The target is the sulfur reduction protein DsrE from Candidatus Acidulodesulfobacterales: MKLAILITTDKYKGHVENIIGSAKHLGYEIKCFIMDDGVNLLNDKNFVGKLKEAGSDVSLCEYSCSIRSIHEKVEGFLYASQYENASIINALTNEDRLLVF

The starting design is a 93-residue minibinder: NFIKSKLKQIKKLSKEALKGNIDKLDKVLDILKELKKEIKKDKGFSKKEKERLLDGVEALEIITKAMKKNPGNPSILRGGVRNIAGMLPQFFQ

Predicted complex (target, then binder):
């Protein structure tokens, strides 16, 4: 069972962290896409660490980073476009879940 | 403004899926096809800007098709509508 999480804002950091922790505990395959203001969370090393610790498959919008002057790249995260976002959603089945923040 | 008007239509039509009107997603796909054509022929966009906009339209097409494939999954339908709405402002930045 896949849990896809689309992160569009940096206002719900704690909720995202809690959901990811619970999803790991329950054995979910976690896929995250980060865009818009959500890319500001890439500057939060604790948040990044929690995504990696959960074994999350993380991708993000490079354009969102560029226009916010976020230049330091996080090792292991895929810097991509909205096409990757769409591909994640396209891979979901009726058994899977999609959350948007 | 042709593009802005069509994007607002897409947002409204995609919400119909939440009411069970999945057939409205076919209209969303029709509008997206039309937008793709208009973006490709518009000489006012730079090469990079055109490429980014077309990637956005193709992403919207894929999301809309994913919603159609999963009409019985409320999280995919709700997440799809929110994803579509979240992408629209990027067309004007």

The site combines a helical surface with a neighbouring strand. Binder helix 3 lies against target Tyr63, Gln82, Tyr83, Ala86, Ile89 and Asn90. The binder loop that follows reaches the backbone of target Asn94 and Asp96, and helix 4 runs past target strand residues Leu98 and Val100 toward Asp36.

All structures and outcomes here are computed predictions, untested by experiment. Each mutant is built on the best design so far, called the template, and compared with it. Changes always refer to binder residues.

## Mutant 1: Ile76Thr

Ile76, in binder helix 4, rests against target Leu92. The predicted effect of Ile76Thr is a decrease in binding. The mutant has no reliable placement on the target, so its contacts are unknown, but the smaller, more polar threonine probably covers the leucine poorly.

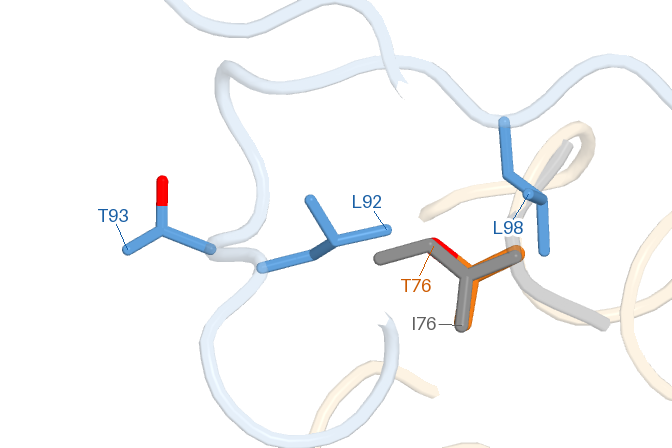
Ile76Thr, with the old side chain in gray, the new one in orange, and target Leu92, Thr93 and Leu98 in blue. Dashes in these pictures mark polar contacts in a single prediction; the text goes by what most predictions agree on, which may be fewer bonds.

## Mutant 2: Arg82Asn

Arg82, in binder helix 4, touches target Val100 and hydrogen-bonds to its backbone. The computed verdict on Arg82Asn is neutral for binding, and the template stays. Asparagine keeps the packing without the hydrogen bond, suggesting that this bond adds little.

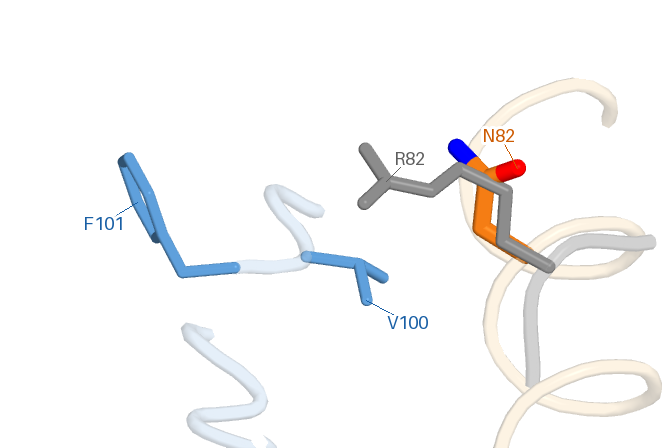
Arg82Asn beside target Val100 and Phe101.

## Mutant 3: Leu13Asp/Ser75Asn

Binder Leu13, in helix 1, has no lasting target contact, while Ser75, in helix 4, hydrogen-bonds to the backbone of target Leu98. Introducing both changes sharply lowers predicted affinity. No dependable pose emerges. Aspartate might disturb the binder's fold, or asparagine might fit the strand badly; this pair cannot separate the two.

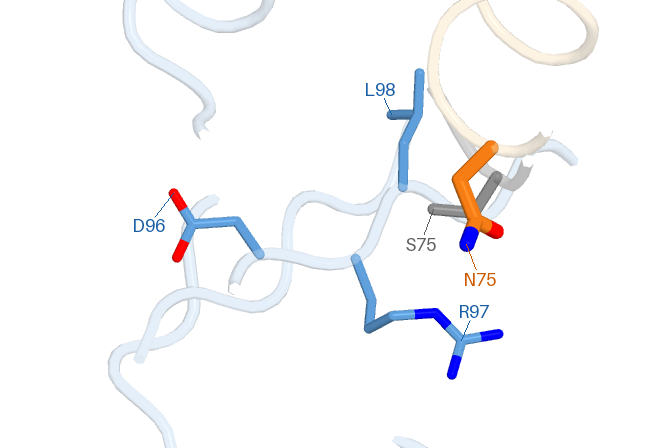
Ser75Asn beside target Asp96, Arg97 and Leu98.

## Mutant 4: Asn73Gly

Asn73, in the binder loop, hydrogen-bonds to the backbone of target Asn94 and Asp96. In the prediction, Asn73Gly seems to bind less strongly than the template. Its position on the target is uncertain. Glycine cannot make side-chain hydrogen bonds and may also loosen the loop.

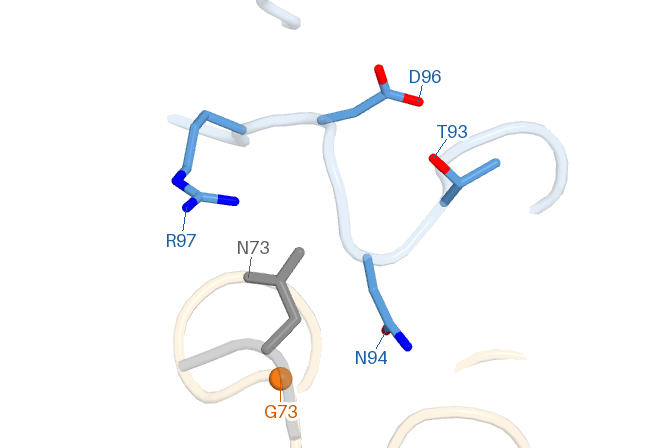
Asn73Gly near target Thr93, Asn94, Asp96 and Arg97.

## Mutant 5: Glu61Lys

Glu61 sits in binder helix 3 without a consistent target contact. Glu61Lys is predicted to be favorable for binding, and this mutant becomes the template. Lysine finds no steady partner either, so contacts do not explain the gain. The charge reversal may suit the mildly acidic target.

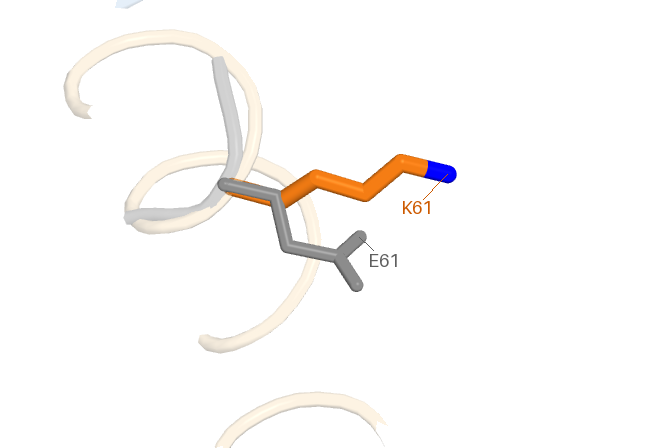
Glu61Lys, with no target residue close enough to draw.

## Mutant 6: Ser75Asn

In this template, binder Ser75 touches target Arg97 and hydrogen-bonds to the backbone of Leu98. The predicted effect of Ser75Asn alone is a large decrease in binding. The complex cannot be modelled with confidence. In these surroundings, the longer amide may not fit where serine's short hydroxyl meets the strand.

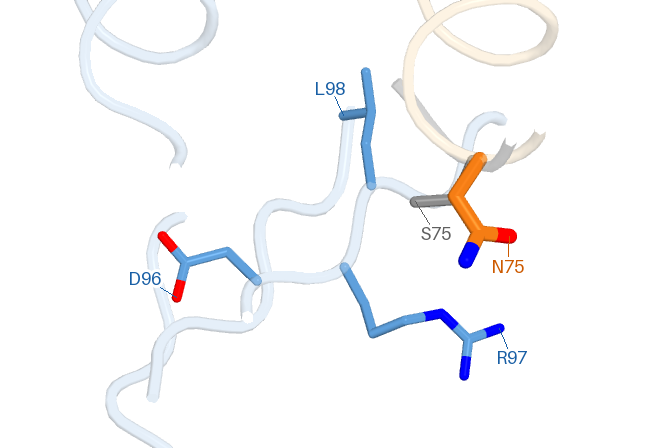
Ser75Asn with target Asp96, Arg97 and Leu98.

## Mutant 7: Gly79Ala

Gly79, in binder helix 4, just grazes target Leu98 and Val100. The computed verdict on Gly79Ala is strongly destabilizing for binding. No convincing pose remains. Alanine usually suits a helix, so the likely problem is a lack of room for even a methyl group.

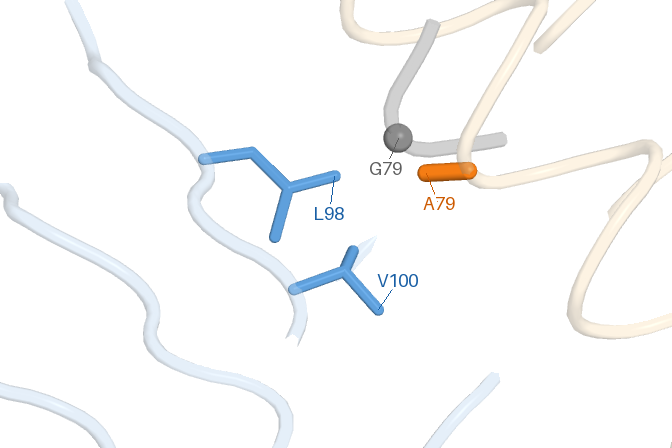
Gly79Ala facing target Leu98 and Val100.

## Mutant 8: Ile63Val

Ile63, in binder helix 3, packs against target Ala86 and Ile89. Introducing Ile63Val lowers the binder's predicted affinity. Valine still touches target Ala86 but misses Ile89, suggesting that isoleucine's extra carbon is needed to span this hydrophobic patch.

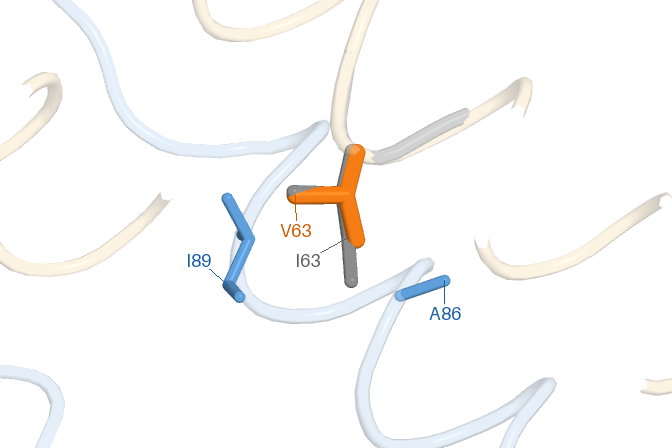
Ile63Val beside target Ala86 and Ile89.

## Mutant 9: Gly79Ser

Binder Gly79, lightly touching target Leu98 and Val100, now becomes a small polar residue. As modelled, Gly79Ser seems to bind far less strongly than the template. It has no reliable pose. Serine probably crowds the strand as alanine does, with no apparent compensation from its hydroxyl.

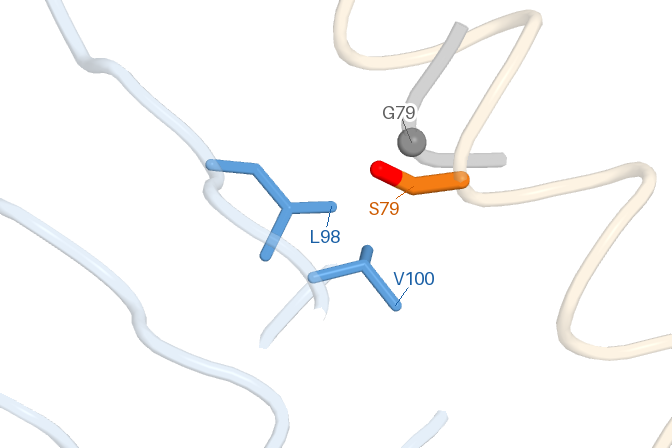
Gly79Ser facing target Leu98 and Val100.

## Mutant 10: Gly79Leu

A large hydrophobic residue replaces the same binder glycine next to target Leu98 and Val100. Gly79Leu is predicted to be highly unfavorable for binding, and the pose is again uncertain. Three different side chains all fare badly, which points to space as the constraint. The template keeps Gly79.

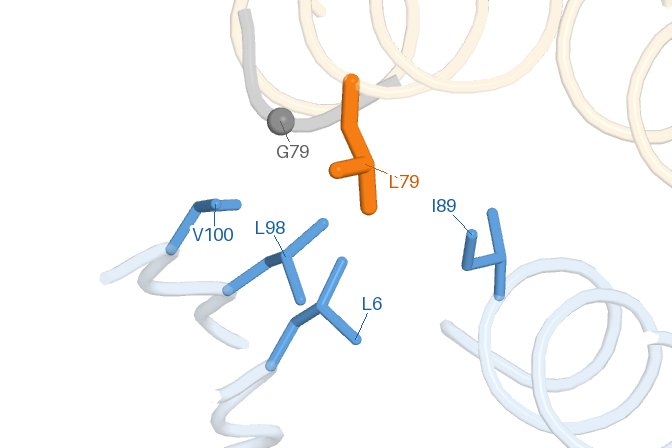
Gly79Leu among target Leu6, Ile89, Leu98 and Val100.

## Mutant 11: Ser75Asn/Gly80Ser

In binder helix 4, Ser75 contacts target Arg97 and the Leu98 backbone, while Gly80 only brushes Leu98. The predicted effect of the pair is an increase in binding, and both changes enter the template.

Binder Asn75 keeps the backbone hydrogen bond and packs against target Leu98, while Ser80 grazes target Ile89 and Leu98. Binder Asn73 trades its bonds to the target backbone for one to the Asn94 side chain, and binder Asn83 leaves target Ile89. Ser75Asn alone does badly on the same template, so Gly80Ser rescues it, perhaps by adjusting how the helix sits. Whether Gly80Ser helps by itself is untested.

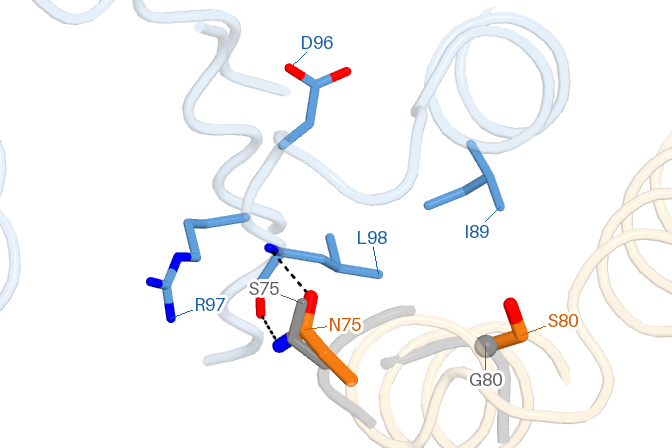
Ser75Asn/Gly80Ser with target Ile89, Asp96, Arg97 and Leu98.

## Mutant 12: Pro74Lys

Pro74 begins binder helix 4 and has no regular partner on the target. The computed verdict on Pro74Lys is stabilizing for binding, so it is carried forward. Lysine makes no lasting contact that would explain this. Added positive charge or a less constrained backbone could contribute.

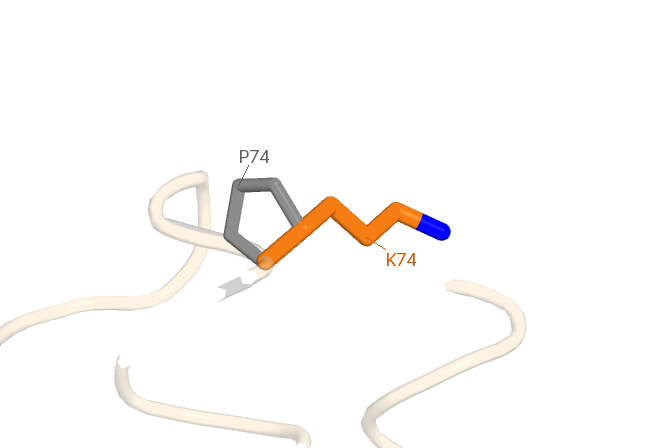
Pro74Lys, with no target residue near enough to show.

## Mutant 13: Asp55Val/Met87Asn

Asp55, in binder helix 3, hydrogen-bonds to target Ser81 and the Gln82 backbone. Met87, in binder helix 4, lies against target Gln82 and Asn85. Introducing Asp55Val/Met87Asn greatly lowers predicted affinity.

Valine only skims target Ser81, Gln82 and Tyr83, while asparagine touches and hydrogen-bonds to target Thr8. Binder Gln90 loses its bonds to target Ser64 and Gln82. New contacts, including binder Phe91 against target Gln82, apparently cannot offset the lost polar network, though neither change can be blamed alone.

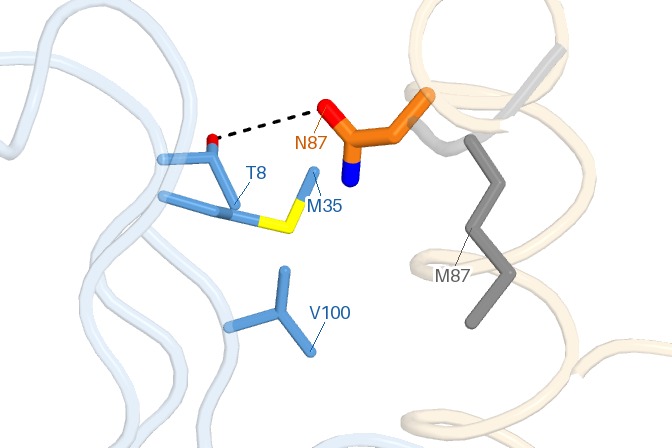
Met87Asn near target Thr8, Met35 and Val100, with the old binder laid onto the new pose.

## Mutant 14: Asp55Gln

Here binder Asp55, the partner of target Ser81 and the Gln82 backbone, changes alone. In the prediction, Asp55Gln seems to bind much less strongly than the template. Glutamine keeps the bond to target Ser81 and touches Tyr83, but loses the backbone bond. A short, charged carboxylate probably fits these donors better than a longer, neutral amide.

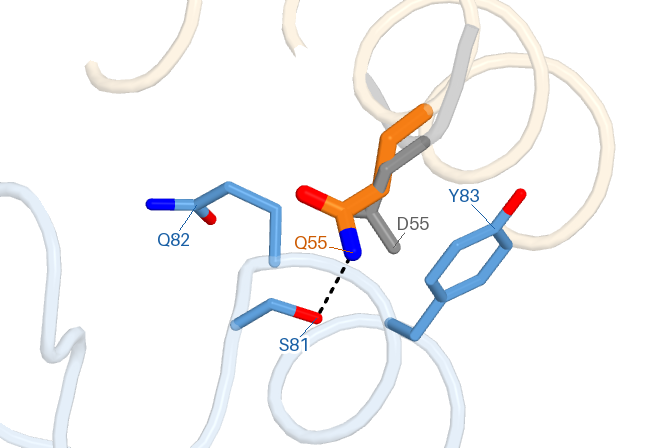
Asp55Gln beside target Ser81, Gln82 and Tyr83.

## Mutant 15: Ile62Leu/Ser80His

Ile62, in binder helix 3, rests on target Tyr83, Ala86 and Asn90, and binder Ser80 lightly meets target Ile89 and Leu98. The pair is predicted to be very unfavorable for binding.

Leucine keeps its predecessor's partners and adds target Ser87, while histidine has no stable contact. Hydrogen bonds vanish between binder Asp55 and the target Gln82 backbone, and between binder Lys69 and target Asn90. Either histidine's bulk or leucine's different branching could shift the helices.

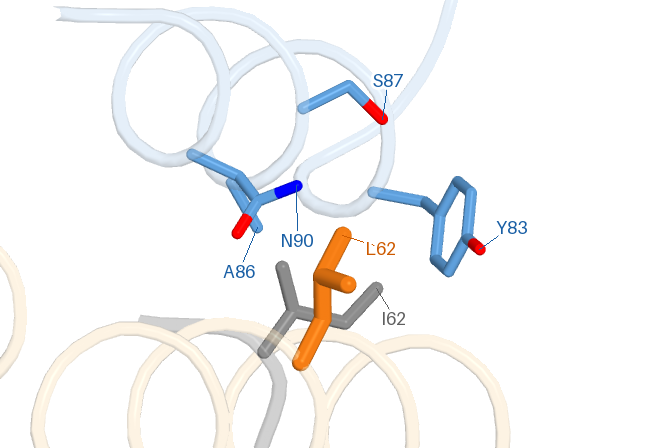
Ile62Leu with target Tyr83, Ala86, Ser87 and Asn90.

## Mutant 16: Pro71Lys

Pro71 lies in the binder loop with no persistent target contact. The predicted effect of Pro71Lys is an increase in binding, and it joins the template.

Lysine also lacks a steady partner, but nearby contacts rearrange. Binder Asn70 bonds to the backbone of target Leu92, and binder Asn73 switches from the target Asn94 side chain to the backbone of Asn94 and Asp96. Target Asn90 loses packing from binder Ala66 and a bond from Lys69. Removing proline may let the loop settle more comfortably, and charge may also help.

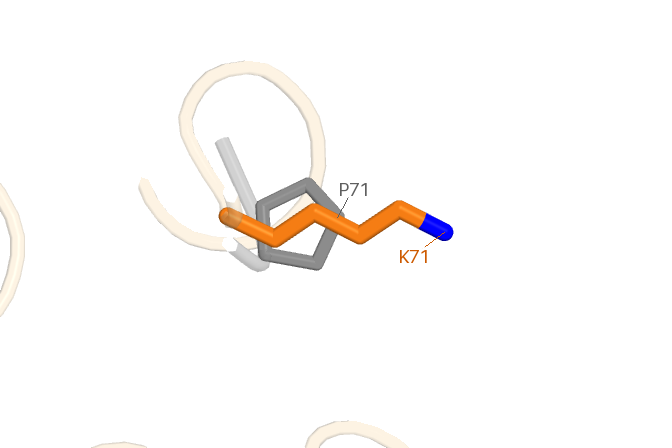
Pro71Lys, with no target residue within drawing range.

## Mutant 17: Asn73Arg/Arg82Pro

Binder Asn73 touches target Asn94 and bonds to the backbone there and at Asp96, while binder Arg82 leans on target Val100. The computed verdict on the pair is severely destabilizing for binding. No trustworthy pose results. Arginine may be too long for the loop's hydrogen bonds, and proline may distort helix 4, but their shares are unknown.

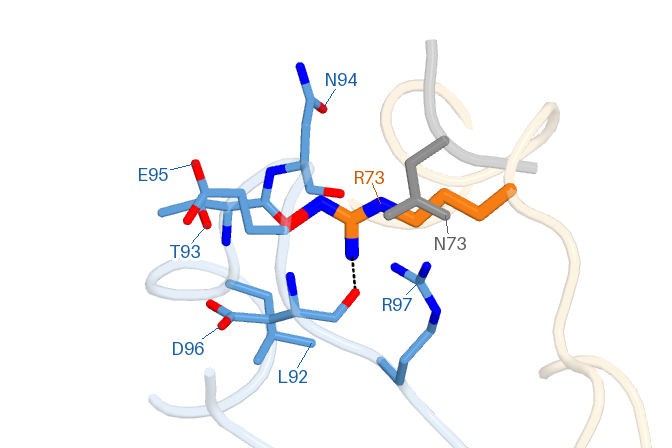
Asn73Arg beside the target stretch from Leu92 to Arg97.

## Mutant 18: Arg52Trp

Arg52, in binder helix 3, lies against target Tyr63. Introducing Arg52Trp steeply lowers predicted affinity. Tryptophan still touches Tyr63, but binder Gln93 loses its contacts with target Tyr63 and Ile67, and binder Asp55 loses a bond to the target Tyr83 backbone. The rigid ring probably displaces neighbours that flexible arginine accommodates.

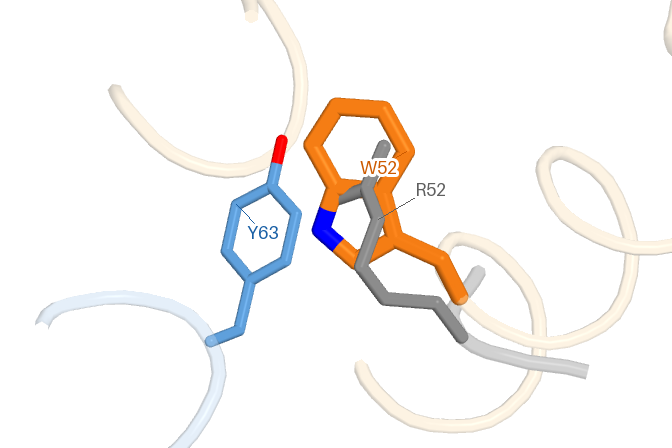
Arg52Trp against target Tyr63.

## Mutant 19: Gly56Leu/Gly86Ala

Gly56, in binder helix 3, has no steady contact, and Gly86, in helix 4, skims target Met35 and Asp36. As modelled, this mutant seems to bind more strongly than the template, and both changes are kept.

Binder Leu56 packs against target Gln82, binder Ala86 meets target Thr8, and binder Lys69 regains its bond to target Asn90. Both replacements could fill spare room and steady their helices, but neither is tested alone.

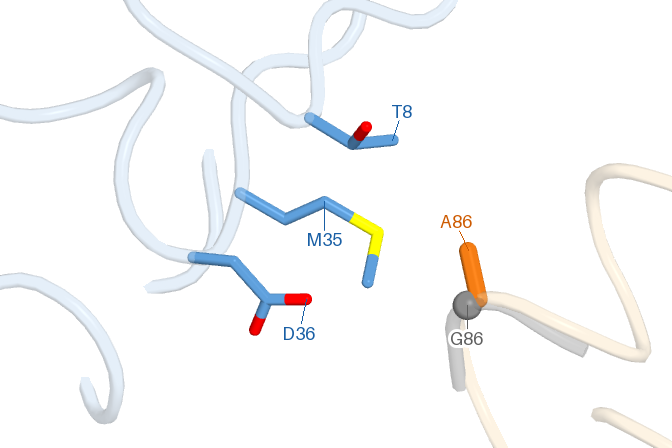
Gly86Ala near target Thr8, Met35 and Asp36.

## The resulting design

The best design carries Gly56Leu/Glu61Lys/Pro71Lys/Pro74Lys/Ser75Asn/Gly80Ser/Gly86Ala. It is predicted to bind far better than the start, with a confidently modelled interface.

Its sequence is: NFIKSKLKQIKKLSKEALKGNIDKLDKVLDILKELKKEIKKDKGFSKKEKERLLDLVEALKIITKAMKKNKGNKNILRGSVRNIAAMLPQFFQ

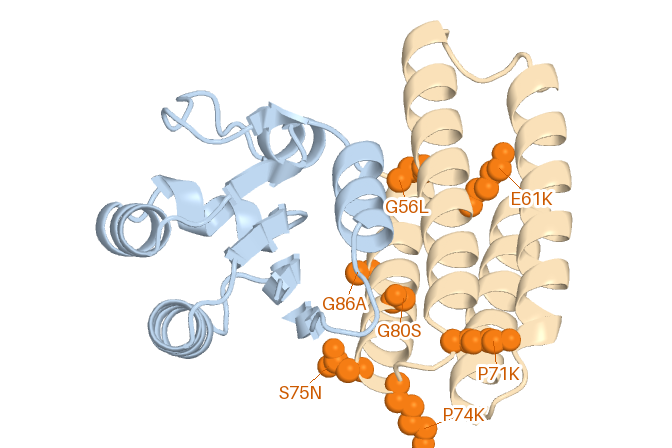
The final complex, with the target in pale blue, the binder in pale orange and side chains that differ from the start as orange spheres.

## What this target wants

The predictions favor a hydrophobic centre, with binder Ile62, Ile63 and Ile76 covering target Tyr83, Ala86, Ile89 and Leu92. Around it they favor well-matched polar groups: binder Asp55 at target Ser81 and the nearby backbone, Asn73 at the target loop backbone, and Gln90 at target Asp36, Ser64 and Gln82. Binder position 82 accepts arginine or asparagine against target Val100.

Some preferences come as pairs. Binder Asn75 is favored only alongside Ser80, and binder Leu56 and Ala86 together add packing. Lysines at binder positions 61, 71 and 74 improve predicted binding without steady target contacts.

The predictions argue against shrinking binder Ile63 or Ile76, removing the Asn73 side chain, replacing Asp55, or placing tryptophan at position 52. Most consistently, they favor keeping glycine at binder position 79, where helix 4 appears to pass too close to the target strand for a side chain.